Side-chain choices in a minibinder for Acidilobus Rpo8

The target is DNA-directed RNA polymerase subunit Rpo8 from Acidilobus, or a domain of it: MVSLSLEVKDVQPSKLEGVKIARAEGQSETVTFDVIESIYTVNSGDKIEIVIDESKPNDLDSFEFCGHGYLAADESKGFTLLSLWGILFKFAPPLGLKADTKYYLCMRRVKG

The starting design is an 85-residue minibinder: SEEEVEKLAEKIYDKMVKEGKVPPDPELRKEFVEKFKELVKKEKENQGFSEKKREEFIKALVELGKKYKKSKVFRKEMKKVMLDF

Predicted starting complex, target first:
Amino acid sequence: MVSLSLEVKDVQPSKLEGVKIARAEGQSETVTFDVIESIYTVNSGDKIEIVIDESKPNDLDSFEFCGHGYLAADESKGFTLLSLWGILFKFAPPLGLKADTKYYLCMRRVKG
Amino acid sequence: SEEEVEKLAEKIYDKMVKEGKVPPDPELRKEFVEKFKELVKKEKENQGFSEKKREEFIKALVELGKKYKKSKVFRKEMKKVMLDF
């Protein structure tokens, strides 16, 4: 299980209408990910948690987004790229995930 | 299977009707079911790693989401679908 605590630093339009690209940073991590605004939203300044595991989450209702997916690129490229129904999450530095394994990724906003 | 996807789509629409967010209109129900089936088909084809097919899938997802974004049932069920499929 990987659990990341991050702050959204930037949310930019993408070439696809209805999709934005968010960049979030933690203590030593950077994550860039697609935001499908009709499904979930994030804004600059939001605190988020991303959980990645081989097992389904226990509390699906607490997450604003969940998906089941796979690594779309070799981590030797210097990052982890997860694809969940074509929604891309790119992590730097690499998380050390197994290439032949599917993962659950869930994301939620953490409110103060 | 395609039959399982169709039954799931019908179940989702009927829950949205019970929620009061969509009318019990047979034509709208059929339209939702067809679009939902198309979305799942595109997702299956997208697993082939094509940027073009990824963009086609995302456009379909955005279109479906825009139409039903006010339904808590739709968002909850789509989260389950993306988790289970």

The site spans strands and loops of the target and reaches a helix at Leu60. In the starting model, binder helix 2 lies against target Trp85. Helix 3 covers target Leu16, Ile36 and Ile39, and its Arg54 and Lys66 form salt bridges with target Asp34 and Glu17, respectively. Helix 4 extends toward target Leu60, Cys66 and Tyr104. All structures and outcomes here are computed from models of the interface, not measured. Every substitution is in the binder and is made on the current lead, the best design so far.

Trial 1. Q: What does p.Lys69Ala do in the loop after helix 3? A: It is predicted to be tolerated, with no clear gain. Lys69 only grazes target Ser38, whereas the alanine settles against it. That small contact appears to count for little, and the starting design remains the current lead.

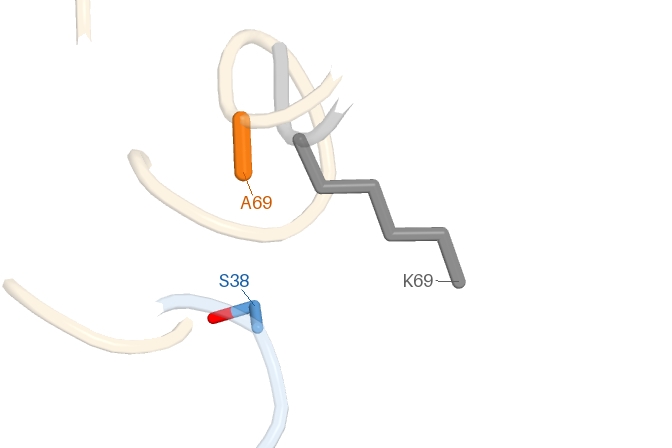
Binder p.Lys69Ala beside target Ser38, with the old side chain in gray, the new one in orange and the target in blue. Dashes in these pictures mark polar contacts in a single prediction; the description keeps to bonds found in a majority of the models.

Trial 2. Q: How does p.Glu43Gly fare in helix 2? A: It comes out far ahead in the prediction and is carried forward. Glu43 rests on target Trp85, which glycine hardly reaches. Binder Asn46 and Gln47 now meet that tryptophan, and Asn46 hydrogen-bonds to its backbone. Glycine usually destabilizes a helix, but here the room it leaves probably lets its neighbors fit better. The gain comes even though binder Ile58 leaves target Ile36 and binder Met82 loses its backbone hydrogen bonds to the target.

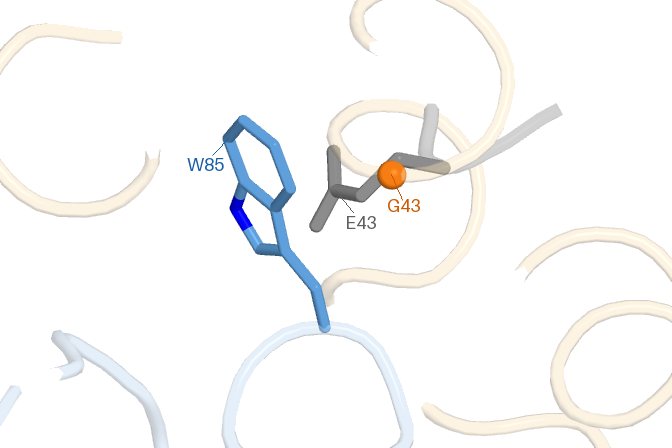
Binder p.Glu43Gly next to target Trp85.

Trial 3. Q: What happens when p.Val40Ile in helix 2 accompanies p.Ile58Arg in helix 3? A: The pair is disfavored by the calculation and is dropped. Ile40 makes fuller contact with target Trp85 than valine does. Arg58 gives up target Leu16 for a salt bridge to Asp34 and a hydrogen bond to the Gly86 backbone, while binder Gln47 loses target Trp85 and Lys102. The new polar contacts may not repay these losses, though neither substitution can be blamed alone.

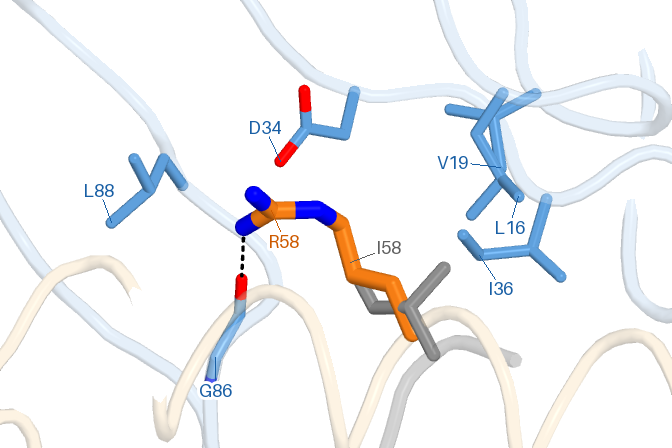
Binder p.Ile58Arg among target Leu16, Asp34, Ile36 and Gly86.

Trial 4. Q: What is the effect of p.Ile58His on its own? A: It is computed to be unfavorable, so Ile58 stays. Histidine leaves target Leu16 to lie against Asp34, Ile36 and Gly86, bonding to the Gly86 backbone. Binder Gln47 and Phe49 also lose contacts. As with arginine, a polar side chain here seems to trade useful hydrophobic packing for a poorer overall fit.

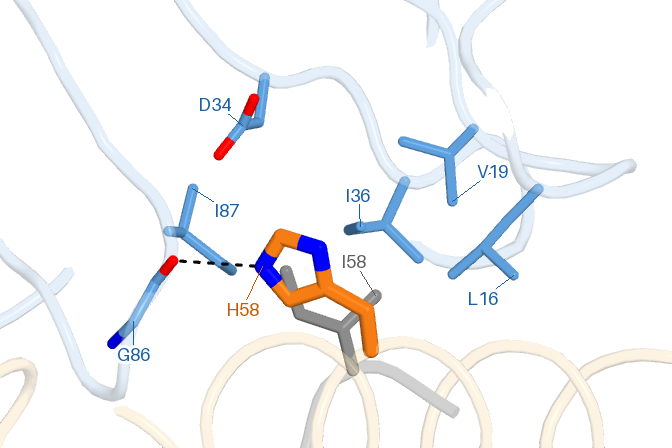
Binder p.Ile58His with target Leu16, Asp34, Ile36 and Gly86.

Trial 5. Q: Where does p.Phe49Asp, in the loop between helices 2 and 3, leave the design? A: It comes out behind in the prediction and is set aside. Phe49 covers target Ala72 and Leu88, whereas aspartate finds no lasting partner. A short, charged side chain is probably a poor match for this nonpolar patch.

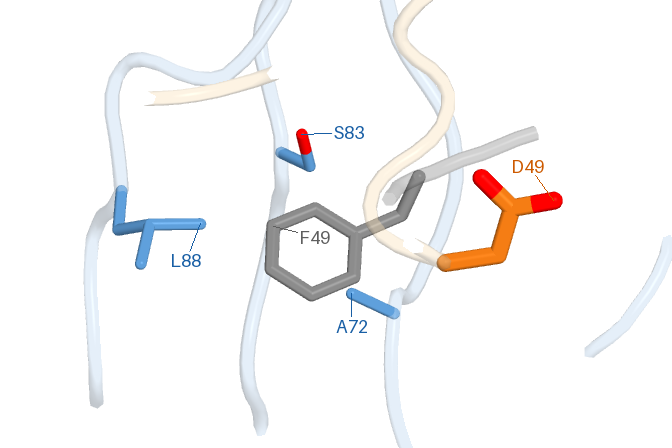
Binder p.Phe49Asp near target Ala72, Ser83 and Leu88.

Trial 6. Q: How does helix 2 respond to p.Gly43Gln? A: The substitution is predicted to diminish binding, and glycine is retained. Glutamine touches target Trp85, but binder Asn46 no longer packs there and binder Gln47 loses its bond to target Lys102. Since both glutamate and neutral glutamine trail glycine, bulk is a likelier problem than charge.

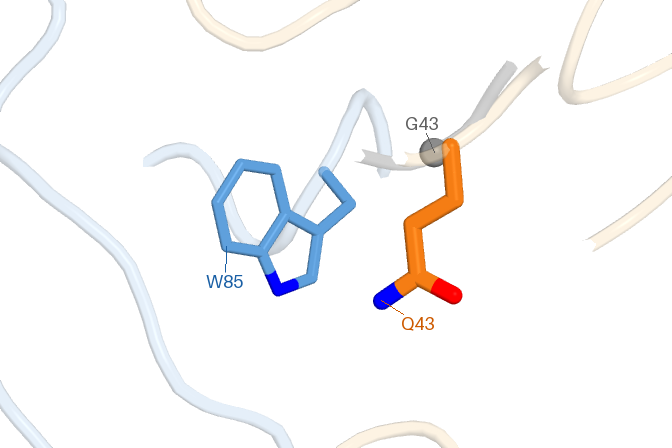
Binder p.Gly43Gln alongside target Trp85.

Trial 7. Q: What follows from p.Asn46Glu, near the end of helix 2? A: The calculation disfavors it, leaving the current lead unchanged. Glutamate lies against target Trp85 and Gly86 but lacks asparagine's hydrogen bond to the Trp85 backbone. An amide can donate a hydrogen bond and a carboxylate cannot, which may explain why contacts gained elsewhere fail to compensate.

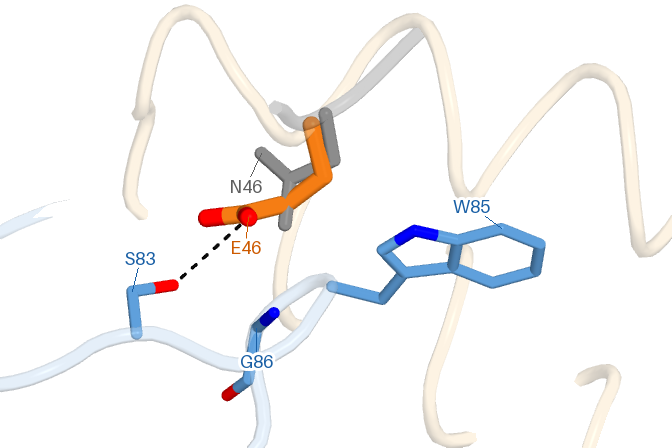
Binder p.Asn46Glu with target Ser83, Trp85 and Gly86.

Trial 8. Q: What does p.Met82Gln do in helix 4? A: It is predicted to boost binding and joins the current lead. Methionine nestles among target Phe65, Leu84, Trp85 and Ile87. Glutamine keeps Leu84 and Trp85, adds Gly67, and hydrogen-bonds to the target backbone at His68 and Leu84. Binder Lys79 also gains a main-chain bond with target Cys66. An amide of similar length probably satisfies backbone groups that methionine cannot.

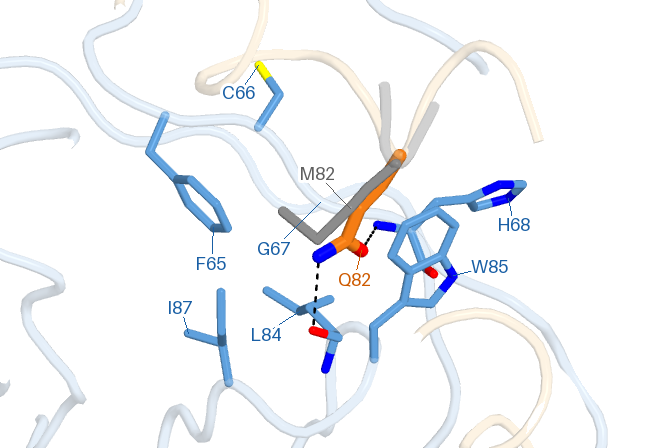
Binder p.Met82Gln among target Phe65, Gly67, His68, Leu84 and Trp85.

Trial 9. Q: How do p.Lys80Tyr and p.Leu83Val fare together in helix 4? A: The pair is computed to be favorable, and both are kept. Lys80 scarcely meets the target, while tyrosine lies on target Leu60 and Cys66 and bonds to the backbone of Leu60 and Phe63. The smaller Val83 keeps target Leu60 and Tyr104, releases Cys66 and Gly67, and adds Lys56. The tyrosine's ring and hydroxyl offer a plausible explanation, but its share is not isolated.

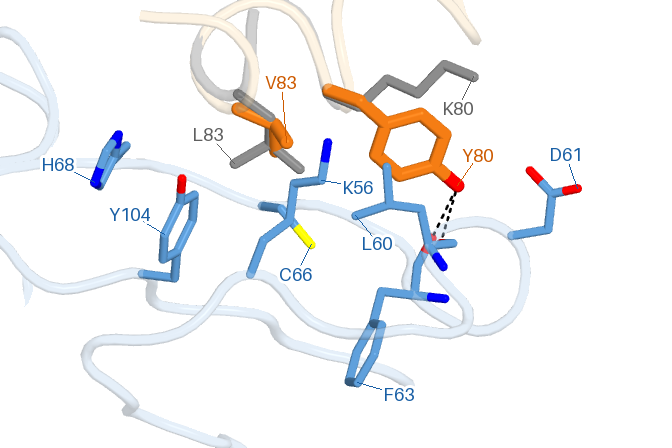
Binder p.Lys80Tyr and p.Leu83Val with target Lys56, Leu60, Phe63, Cys66 and Tyr104.

Trial 10. Q: What comes of p.Arg75Lys, also in helix 4? A: It comes out level in the prediction, and Arg75 remains. Arginine brushes target Ser38 and Ile39, and lysine sits more fully on Ile39. With the positive charge preserved, the extra contact seems to matter little.

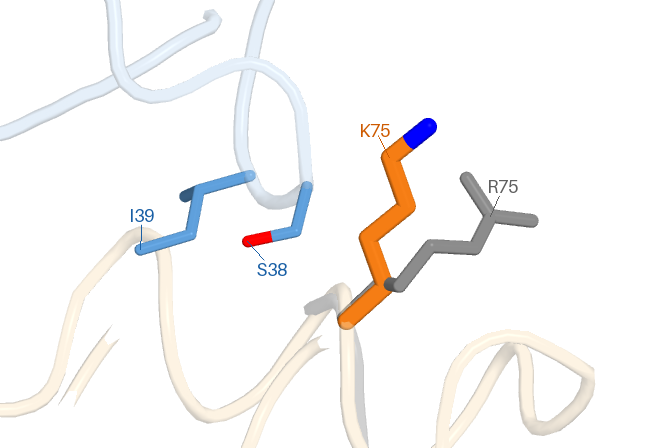
Binder p.Arg75Lys near target Ser38 and Ile39.

Trial 11. Q: What results from p.Gln47Ile, just after helix 2, combined with p.Gln82Leu? A: The combination is predicted to be damaging and is not kept. Ile47 still touches target Tyr70 but loses the bond to Lys102. Leu82 contacts target Phe65 and Trp85 and bonds to His68 through its own main chain, but its side chain cannot replace glutamine's hydrogen bonds. Losing either amide, or both, could account for the result.

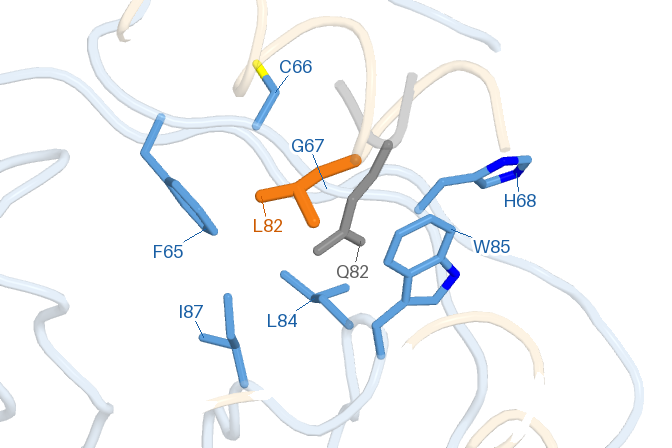
Binder p.Gln82Leu among target Phe65, His68, Leu84 and Trp85.

Trial 12. Q: What if p.Gln82Leu is paired with p.Val40Ile? A: This design falls behind in the prediction, and both substitutions are dropped. Ile40 gains contact with target Trp85, but the Gln82 side-chain bonds disappear, and binder Lys79 loses its salt bridge to target Glu64 and its bond to Cys66. Leucine is common to this trial and the previous one, which casts suspicion on it, although Ile40 also appears in another disfavored pair.

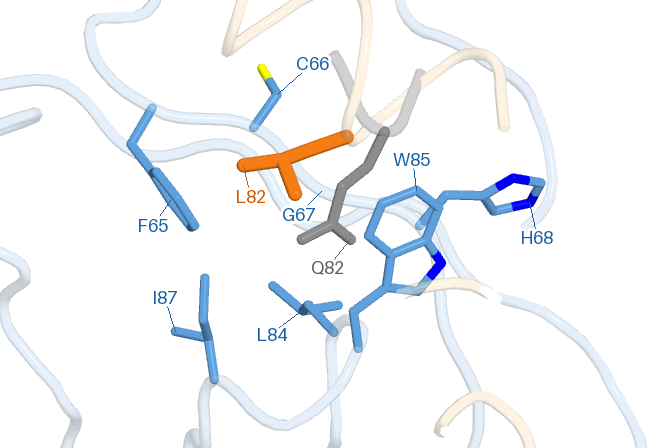
Binder p.Gln82Leu with target Phe65, Cys66, His68 and Trp85.

Trial 13. Q: What does p.Phe85Ser do at the binder's C terminus? A: The calculation shows no clear preference, so Phe85 stays. Serine still touches target Trp85, though the main-chain bond to target Lys102 is lost. Neither that bond nor the terminal ring appears essential.

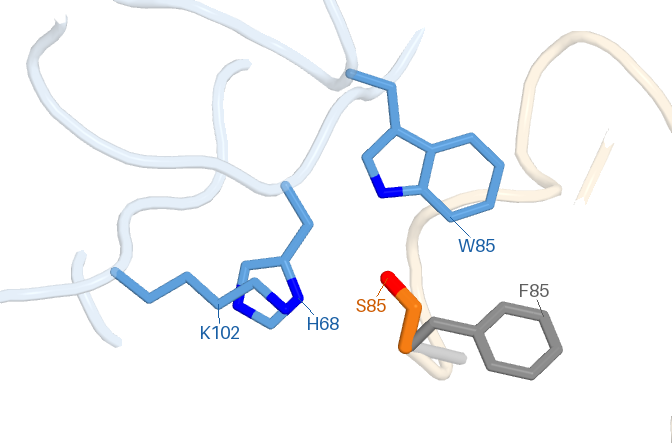
Binder p.Phe85Ser near target His68, Trp85 and Lys102.

Trial 14. Q: How does helix 4 take p.Val83Ala? A: The change is predicted to be tolerated, without displacing the current lead. Alanine holds on to target Leu60 but no longer reaches Lys56 or Tyr104, suggesting that those contacts add little. Binder Gln47 also loses its bond to target Lys102, so that loss alone is unlikely to explain the earlier setbacks.

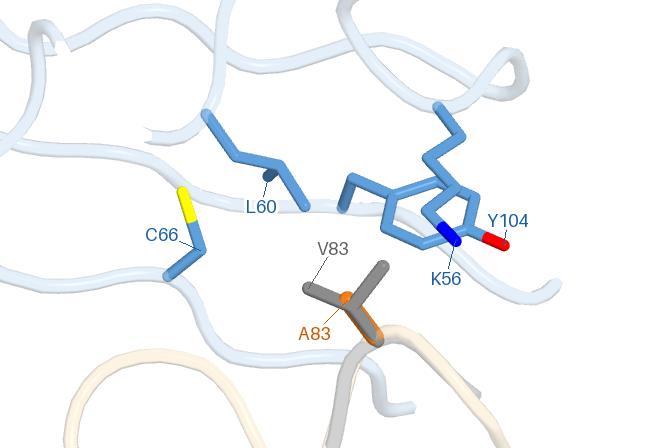
Binder p.Val83Ala with target Lys56, Leu60 and Tyr104.

Trial 15. Q: What happens with p.Gly43Ile and p.Ile58Gln together? A: They come out far behind in the prediction and are discarded. Ile43 presses on target Trp85, which binder Lys44 no longer contacts. Gln58 leaves target Leu16, touches Ile36, and bonds to Asp34 and the Gly86 backbone. Bulk at binder position 43 and polarity at 58 are each disfavored in earlier single substitutions, so both may contribute.

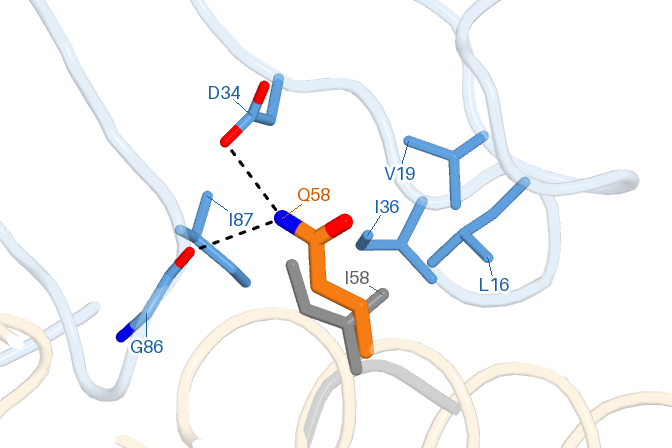
Binder p.Ile58Gln among target Leu16, Asp34, Ile36 and Gly86.

Trial 16. Q: What is the effect of p.Phe57Gly with p.Lys59Arg in helix 3? A: They are predicted to diminish binding sharply, and neither is kept. Phe57 rests on target Trp85 and Ile87, and glycine reaches neither. Lys59 has no stable partner, and arginine merely skims target Leu16. Lost aromatic packing, perhaps with a looser helix, is the likelier cause, though the pair is not separated.

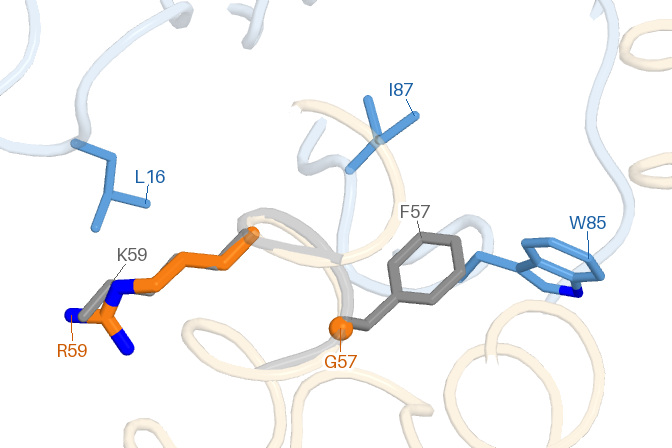
Binder p.Phe57Gly and p.Lys59Arg with target Leu16, Trp85 and Ile87.

Trial 17. Q: How does p.Gly65Thr fare, farther along helix 3? A: It is computed to be about neutral, and Gly65 remains. Threonine turns a glancing contact with target Ser38 into packing and a hydrogen bond, while binder Phe57 loses target Ile87. These changes may cancel, or each may simply be minor.

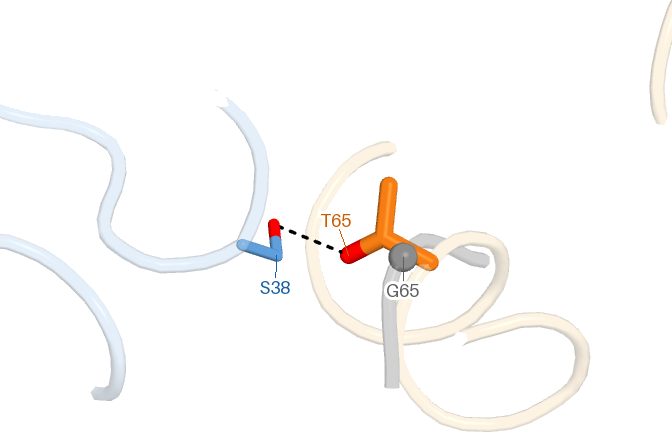
Binder p.Gly65Thr beside target Ser38.

Trial 18. Q: What does p.Val40Tyr do in helix 2? A: It is disfavored by the calculation, so valine stays. Tyrosine lies against target Trp85, which valine hardly touches, but binder Lys44 loses its own contact there and binder Gln47 releases target Lys102. The larger ring may crowd its neighbors, although with other contacts gained, the cause is not clear.

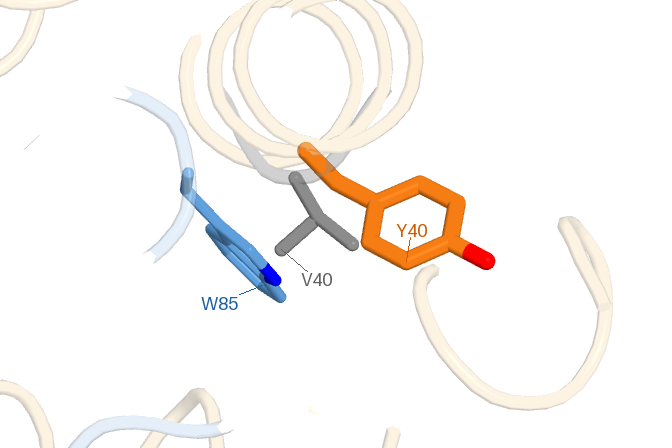
Binder p.Val40Tyr next to target Trp85.

The best design overall is the one from trial 9, carrying p.Glu43Gly, p.Lys80Tyr, p.Met82Gln and p.Leu83Val. It comes out far ahead of the start in the prediction, and its interface is modelled with confidence. Its sequence is: SEEEVEKLAEKIYDKMVKEGKVPPDPELRKEFVEKFKELVKKGKENQGFSEKKREEFIKALVELGKKYKKSKVFRKEMKYVQVDF

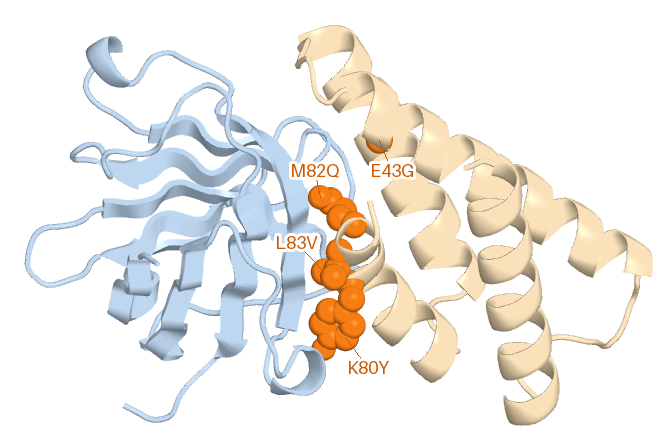
The whole final complex, with the target in pale blue, the binder in pale orange and side chains that differ from the start as orange spheres.

The predictions favor a binder that surrounds target Trp85 without crowding it. On the binder, this means glycine at position 43, an asparagine at 46 that bonds to the target backbone, and probably the ring of Phe57. They also favor hydrophobic side chains on the nearby nonpolar patches: binder Phe49 on target Ala72 and Leu88, and binder Ile58 on target Leu16. The salt bridges from binder Arg54 and Lys66 appear in both the starting and final models, but their worth is untested.

Along helix 4, the calculation favors side chains that both pack and hydrogen-bond to the target backbone. Binder Gln82 does so at target His68 and Leu84, and binder Tyr80, introduced together with Val83, at target Leu60 and Phe63. Binder positions 65, 69, 75, 83 and 85 look more forgiving, at least for the single substitutions tried.

The choices to avoid, on these predictions, are added bulk at binder position 43, tyrosine at 40, acidic residues at 46 or 49 and polar residues at 58. Leucine at 82 and glycine at 57 also look poor, on the weaker evidence of paired substitutions. A new hydrogen bond or salt bridge needs to be weighed against the packing it displaces.